# A nanobody against dihydroneopterin aldolase

Our target is dihydroneopterin aldolase from Streptomyces coelicolor, an enzyme of folate biosynthesis. The site we are looking at is a largely helical surface where charged and hydrophobic side chains sit close together.

Here is the target: MDRVALRGLKARGHHGVFPKEREDGQTFLVDIVLGLDTRPAAADDDLAKTVHYGIVAEEVVAVVEGEPVNLVETLAERIAQVCLKHEGVEEVEVCVHKPDAPITVPFDDVTVTIIRSRV

And here is our starting binder, a nanobody: QLQLVESGGGLVQAGGSLRLSCTASGRMYRGGWFRQGPGKEREFVARILVTSDITYYADSVKGRFTISRDNAKNTLYLQMNSLKSEDTAVYYCAAAGLDGYPPGDEFDSWGKGTRVTVSS

Predicted starting complex, target first:
């Protein structure tokens, strides 16, 4: 299955369980890998036969900036469902990064990665 | 690039409701409603990302107005409830089509507008 990837989408969101997270927000990064067949679009050089990754990027950023949720797992799920609404997308891998998570020990990053399929 | 035709405007008493419709000549990925009151600048009312149903509202209409769409008909709706005299305006439909790619909250197509008058 061919793949179209969006890496390092950055947006501020207010997701989390702590009051400070809800009030102040933090930066999230999102990586998306869309699974689809790219051959029909390539044969005709036709944007209508593929996924418009610019639109997907805008929608993913809008989810991150939108209604707060408690869990990064929930955020990842909502992002996956947005991506799967695009015709031709059969599978999506979503990785959400929360590098500024309020963890009391030294760390580099917190990530949640999910894979969802149409059906 | 899309042709947009609004309908559903009219005269309504304060506290009443109206539903505006906007039919597009083709598919859109972003739809919106703006309004221009007498002697005022055009202002944002509502926006929808058509594929995902993510919606945004101006604070002045939040909780009273609902933007929605019917993709089969290429149609946007604005359900306006609990109308106030300050909602009196010409309401404009806006859209961004798949062949344009305007940034963020921008639109590349505009309707001619439909008048809404809210009487006290």
């Amino acid at each position: 299955m061919d793949r179209v990837a969006l890496r390092g989408l950055k947006a501020r969101g207010h997701h989390g369980v702590f009051p400070k997270e809800r009030e102040d927000g933090q930066t999230f990064l999102v990586d998306i890998v869309l699974g689809l067949d790219t051959r029909p679009a390539a044969a005709d050089d036709d944007l209508a036969k593929t996924v418009h990754y610019g639109i997907v990027a805008e929608e993913v950023v809008a989810v991150v900036e939108g209604e707060p949720v408690n869990l990064v797992e929930t955020l990842a799920e909502r992002i996956a469902q947005v991506c799967l609404k695009h015709e031709g997308v059969e599978e999506v891998e979503v990785c959400v990064h929360k590098p500024d998570a309020p963890i009391t020990v030294p760390f580099d990053d917190v990530t949640v990665t999910i894979i969802r399929s149409r059906v | 690039q899309l042709q947009l035709v609004e309908s559903g405007g009219g005269l309504v008493q304060a506290g009443g409701s109206l539903r505006l419709s906007c039919t597009a000549s083709g598919r859109m990925y972003r739809g919106g409603w703006f309004r221009q009151g007498p002697g005022k600048e055009r202002e944002f009312v509502a926006r929808i990302l058509v594929t995902s149903d993510i919606t945004y509202y101006a604070d002045s209409v939040k909780g009273r107005f609902t933007i929605s769409r019917d993709n089969a008909k290429n149609t946007l709706y604005l359900q306006m409830n609990s109308l106030k005299s300050e909602d009196t305006a010409v309401y404009y439909c806006a859209a961004a089509g798949l062949d344009g790619y305007p940034p963020g909250d921008e639109f590349d197509s505009w309707g001619k507008g439909t008048r809404v008058t809210v009487s006290s």

The target's helices contribute G54, I55, E58, E59, A62, V63, V82 and K85, and its loops add H52, E67 and H86. Numbering runs sequentially along each chain, with no antibody scheme.

Every structure and verdict here comes from computation, with no affinity measured. Each candidate is made from, and compared with, the best design so far, which I call the parent.

## The first and third loops

We begin with R30M, in the binder's first loop, CDR1. The starting design cannot be placed reliably on the target, so we cannot say what R30 touches. Honestly, in the prediction this mutant looks like a wash. Trading a charge for a hydrophobic chain leaves the placement just as uncertain, and we keep the start.

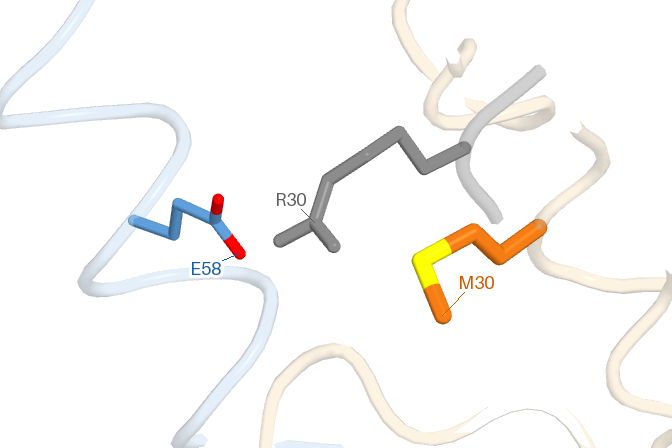
R30M near target E58, with the old side chain in gray, the new one in orange and target residues in blue. Each close-up shows one of several predicted models, with close polar atoms joined by dashes; the text follows the consensus of the predictions, so the two can differ.

Next, Y56M/Y101H replaces one tyrosine just past CDR2 and another in CDR3, neither with assignable contacts. This variant gains predicted affinity and becomes the parent. A defined pose appears, with binder H101 against target H52, G54 and I55, while binder M56 makes no lasting contact. This candidate alone cannot tell us which substitution matters.

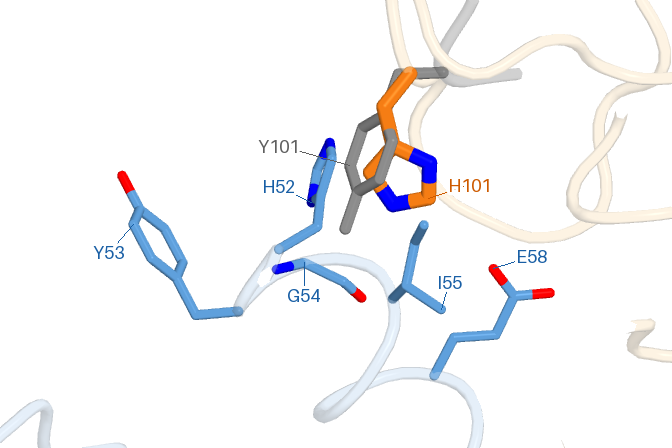
Y101H beside target H52, Y53, G54, I55 and E58.

R30N/H101S changes that histidine along with binder R30, which now forms a salt bridge with target E58. The computed affinity probably sinks below the parent's. The pose becomes uncertain again, plausibly because two short polar side chains replace both a charge pair and a ring's packing surface.

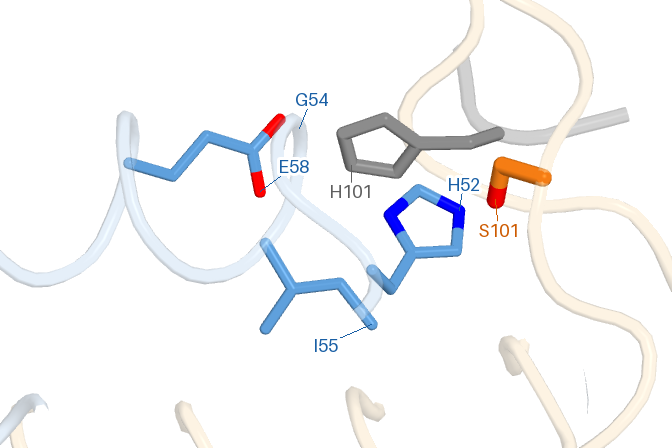
H101S beside target H52, G54, I55 and E58.

H101Y puts tyrosine back where the histidine meets target H52, G54 and I55. This mutant looks like a slight predicted improvement, and we carry it forward. The tyrosine rests against target H52, which does not explain the gain. But notice that only Y56M now separates us from the start. That substitution is enough to settle the modelled pose, apparently indirectly.

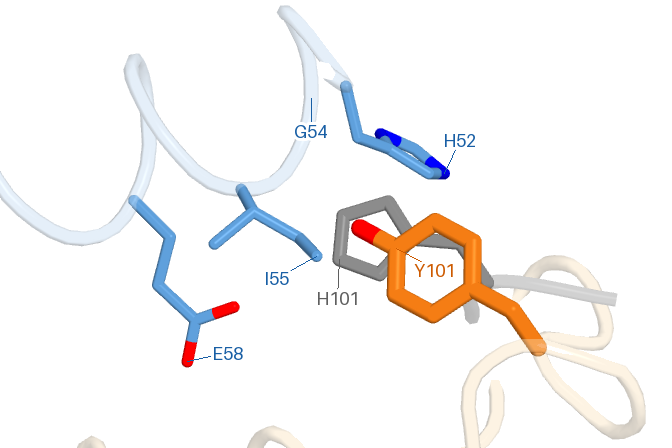
H101Y beside target H52, G54, I55 and E58.

## The second loop and the helical face

R30Y/T51V/M56Y alters the arginine paired with target E58, a CDR2 threonine lying against target K85 and H86, and the methionine with no steady partner. The variant is predicted to lose affinity. Binder Y30 meets target I55 and hydrogen-bonds to E58, binder V51 keeps the threonine's neighbors, and binder Y56 grazes target E58 and A62. New salt bridges appear elsewhere, but binder S52 leaves target V82. Undoing Y56M is a reasonable suspect, though it is not isolated here.

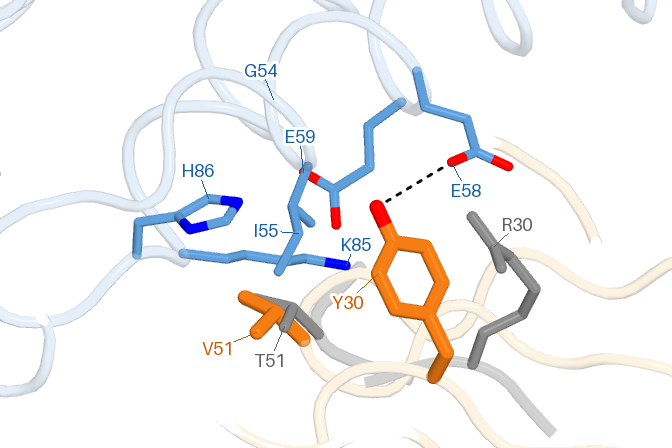
T51V and R30Y with target G54, I55, E58, E59, K85 and H86.

Now take R30H/L49N/S52K. In the parent, R30 pairs with target E58, L49 leans on target E58 and E59, and S52 hydrogen-bonds to target E59 while touching V82. Modelled affinity falls far below the parent's, and no reliable pose remains. Lost leucine packing, a long lysine in a serine's space and the missing arginine could each contribute.

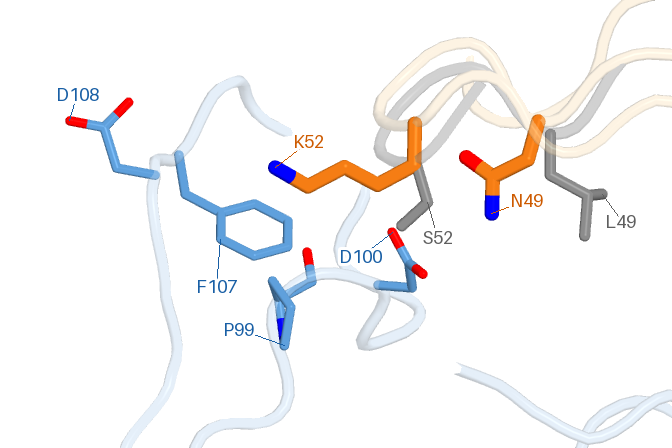
S52K and L49N, with the old binder laid onto the new pose, near target P99, D100, F107 and D108.

L49F changes only the leucine lying on target E58 and E59. This mutant looks like an improvement in the model and becomes the parent. Phenylalanine keeps both neighbors, and its broad ring may cover the carbon portions of those glutamates better. Nearby, binder S52 gains a backbone hydrogen bond to target K85, while binder I54 loses touch with target A62.

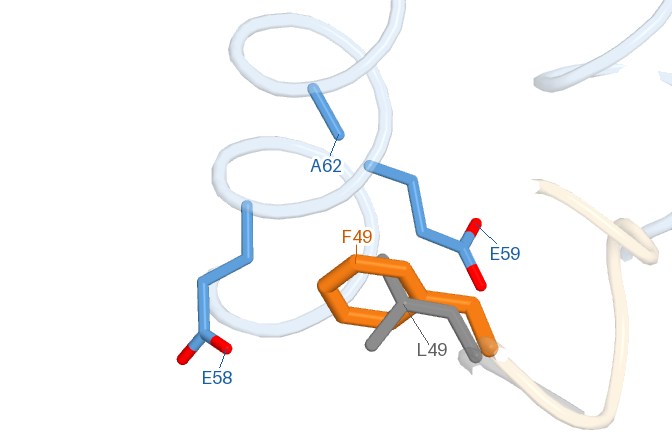
L49F against target E58, E59 and A62.

I54V/G100D shortens the isoleucine touching target E59, V63 and V82, and adds a charge at a CDR3 glycine with no stable contact. The variant gains computed affinity, so both substitutions stay. Binder V54 sits against target A62 and V63, binder D100 finds no steady partner, and the recent backbone hydrogen bond disappears. Perhaps valine simply fits this hydrophobic patch better.

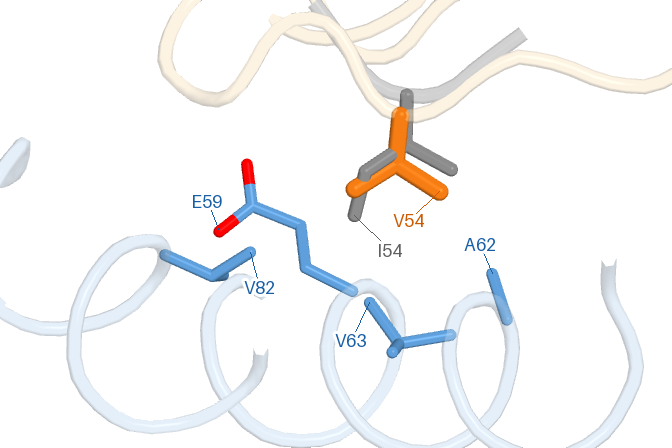
I54V among target E59, A62, V63 and V82.

V54I reverses just the valine on target A62 and V63, leaving binder D100 in place. Predicted affinity probably sinks below the parent's. Isoleucine reaches target E59, A62, V63 and V82, and the backbone bond from binder S52 to target K85 returns. So valine itself matters, and more contacts need not mean a better design. The extra methyl group may make the fit less comfortable.

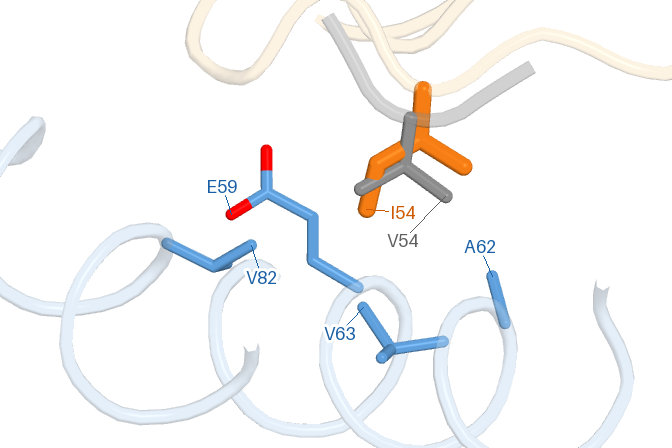
V54I among target E59, A62, V63 and V82.

## The third loop and target E58

In the current parent, Y101 lies against target H52, G54 and E58, hydrogen-bonding to that glutamate and to the glycine's backbone. What about Y101L? Honestly, the prediction looks like a wash, and the parent stays. Leucine touches target H52 and I55 without either bond, which suggests that hydrophobic packing can stand in for them.

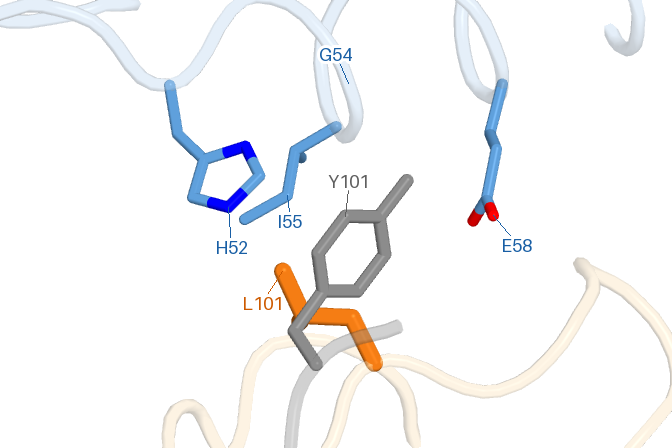
Y101L beside target H52, G54, I55 and E58.

Y101E replaces the same tyrosine, with the same partners, by an acid. This variant is expected to lose affinity. The glutamate only brushes target L47, although binder P102 now reaches target H52. A negative charge is probably unwelcome near target E58, and it offers less hydrophobic surface than tyrosine or leucine.

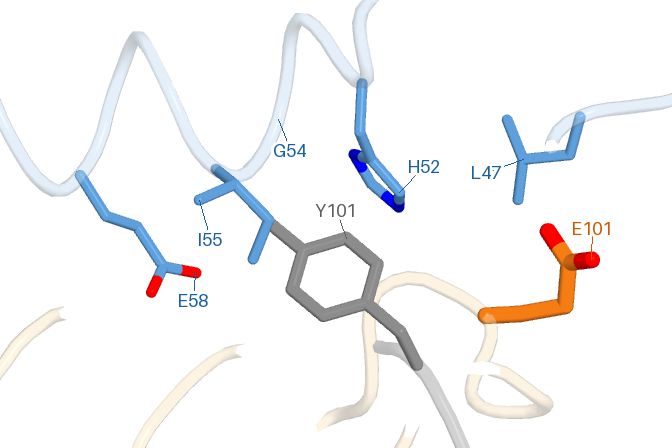
Y101E with target L47, H52, G54, I55 and E58.

R30L/A96K/P102V changes the arginine bridging to target E58 and two CDR3 residues with no persistent contacts. The computed affinity probably rises above the parent's, and we carry all three forward. None of the new side chains holds a steady contact, so the contacts do not explain this. We do learn that the salt bridge is dispensable in this combination.

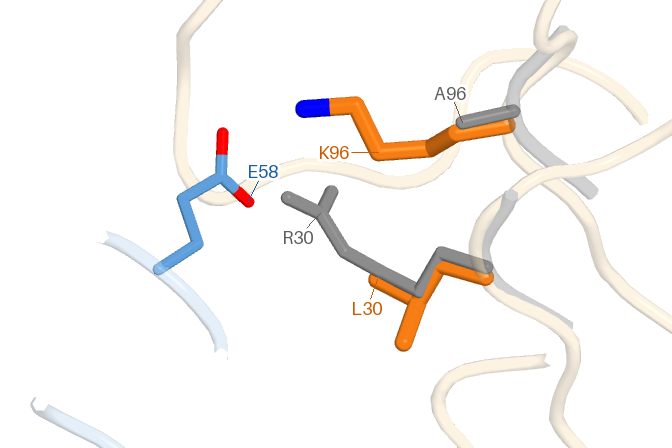
R30L and A96K, shown with target E58.

## Across the three loops

R47M/V54L changes an arginine at the base of CDR2 that grazes target A62, and the valine on target A62 and V63. In the model, this mutant looks like a step backward. The methionine has no steady partner, the leucine meets target E59 and V63, and binder T51 loses target K85. Binder S52 and Y101 pick up contacts, yet the result fits the idea that binder position 54 dislikes extra bulk. R47M may share the blame.

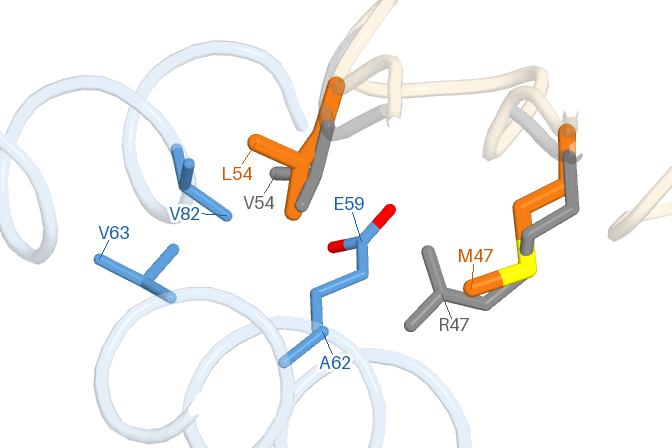
V54L and R47M with target E59, A62, V63 and V82.

Y29I/R47M/Y101L replaces that same arginine and two tyrosines that both touch target I55 and hydrogen-bond to E58. Binder Y29 also lies along that glutamate, and binder Y101 against target H52. The variant loses a great deal of predicted affinity. The isoleucine keeps target I55 and the leucine meets target L47 and H52, but both hydrogen bonds vanish. Contacts shift in CDR2 too, where F49 and V54 leave target A62. Since Y101L was tolerated in an earlier parent, I suspect the loss of binder Y29, or of both tyrosines together.

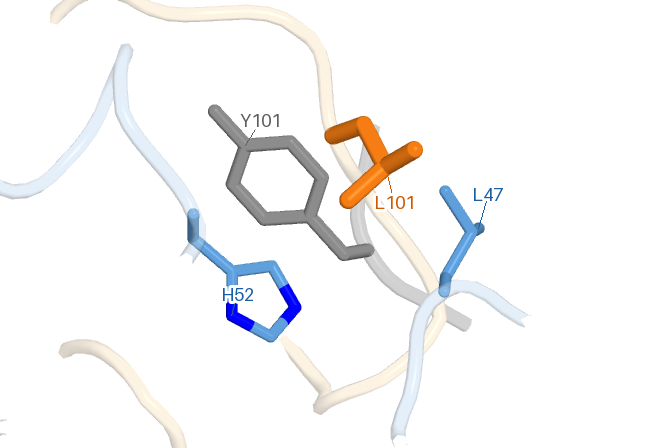
Y101L, with the old binder laid onto the new pose, near target L47 and H52.

V54I/K96A enlarges the valine on target A62 and V63 and removes a lysine with no steady contact. Modelled affinity probably drops below the parent's. Isoleucine touches target E59, V63 and V82, alanine finds no partner, and binder Y29 loses its hold on target E58. This agrees with V54I alone, although K96A may contribute.

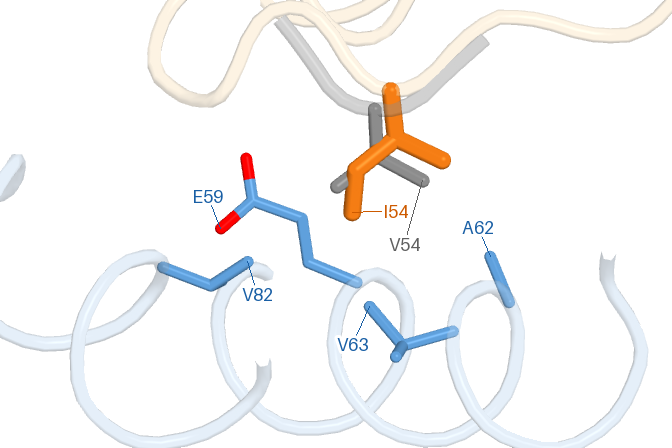
V54I beside target E59, A62, V63 and V82.

## The whole interface

The best design is the one produced by R30L/A96K/P102V. Relative to the start it carries R30L/L49F/I54V/Y56M/A96K/G100D/P102V, and it is predicted to be far better, with a confidently modelled interface.

Here is its sequence: QLQLVESGGGLVQAGGSLRLSCTASGRMYLGGWFRQGPGKEREFVARIFVTSDVTMYADSVKGRFTISRDNAKNTLYLQMNSLKSEDTAVYYCAAKGLDDYVPGDEFDSWGKGTRVTVSS

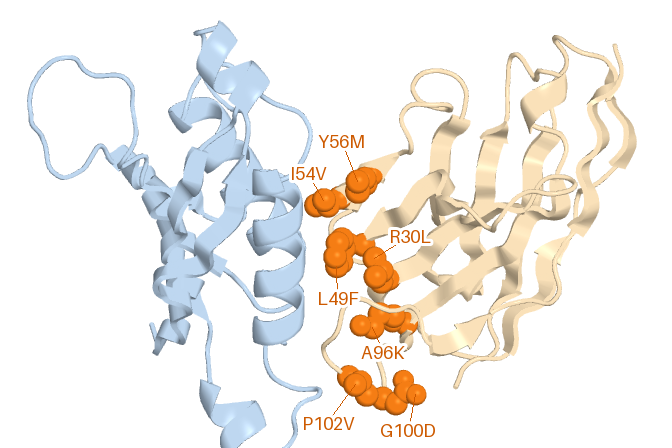
The final complex, with the target in pale blue, the binder in pale orange and side chains that differ from the start as orange spheres.

So what does this target want? The predictions favor aromatic side chains around target E58. Binder Y29 and Y101 hydrogen-bond to it and cover target I55, while binder F49 lies across target E58, E59 and A62. At binder position 54 they favor a compact valine against target A62 and V63.

Polar residues complete the interface, though none is tested alone. Binder T51 meets target K85 and H86, binder S52 hydrogen-bonds to target E59 and touches V82, and binder K62 forms a salt bridge with target E67. Methionine is preferred to tyrosine at binder position 56, even without a steady contact.

On the binder, the predictions argue against a larger side chain at 54 and an acid at 101. They also disfavor the combinations that remove both interface tyrosines or put asparagine at 49 and lysine at 52. On this surface, a good fit appears to count for more than added contacts or salt bridges.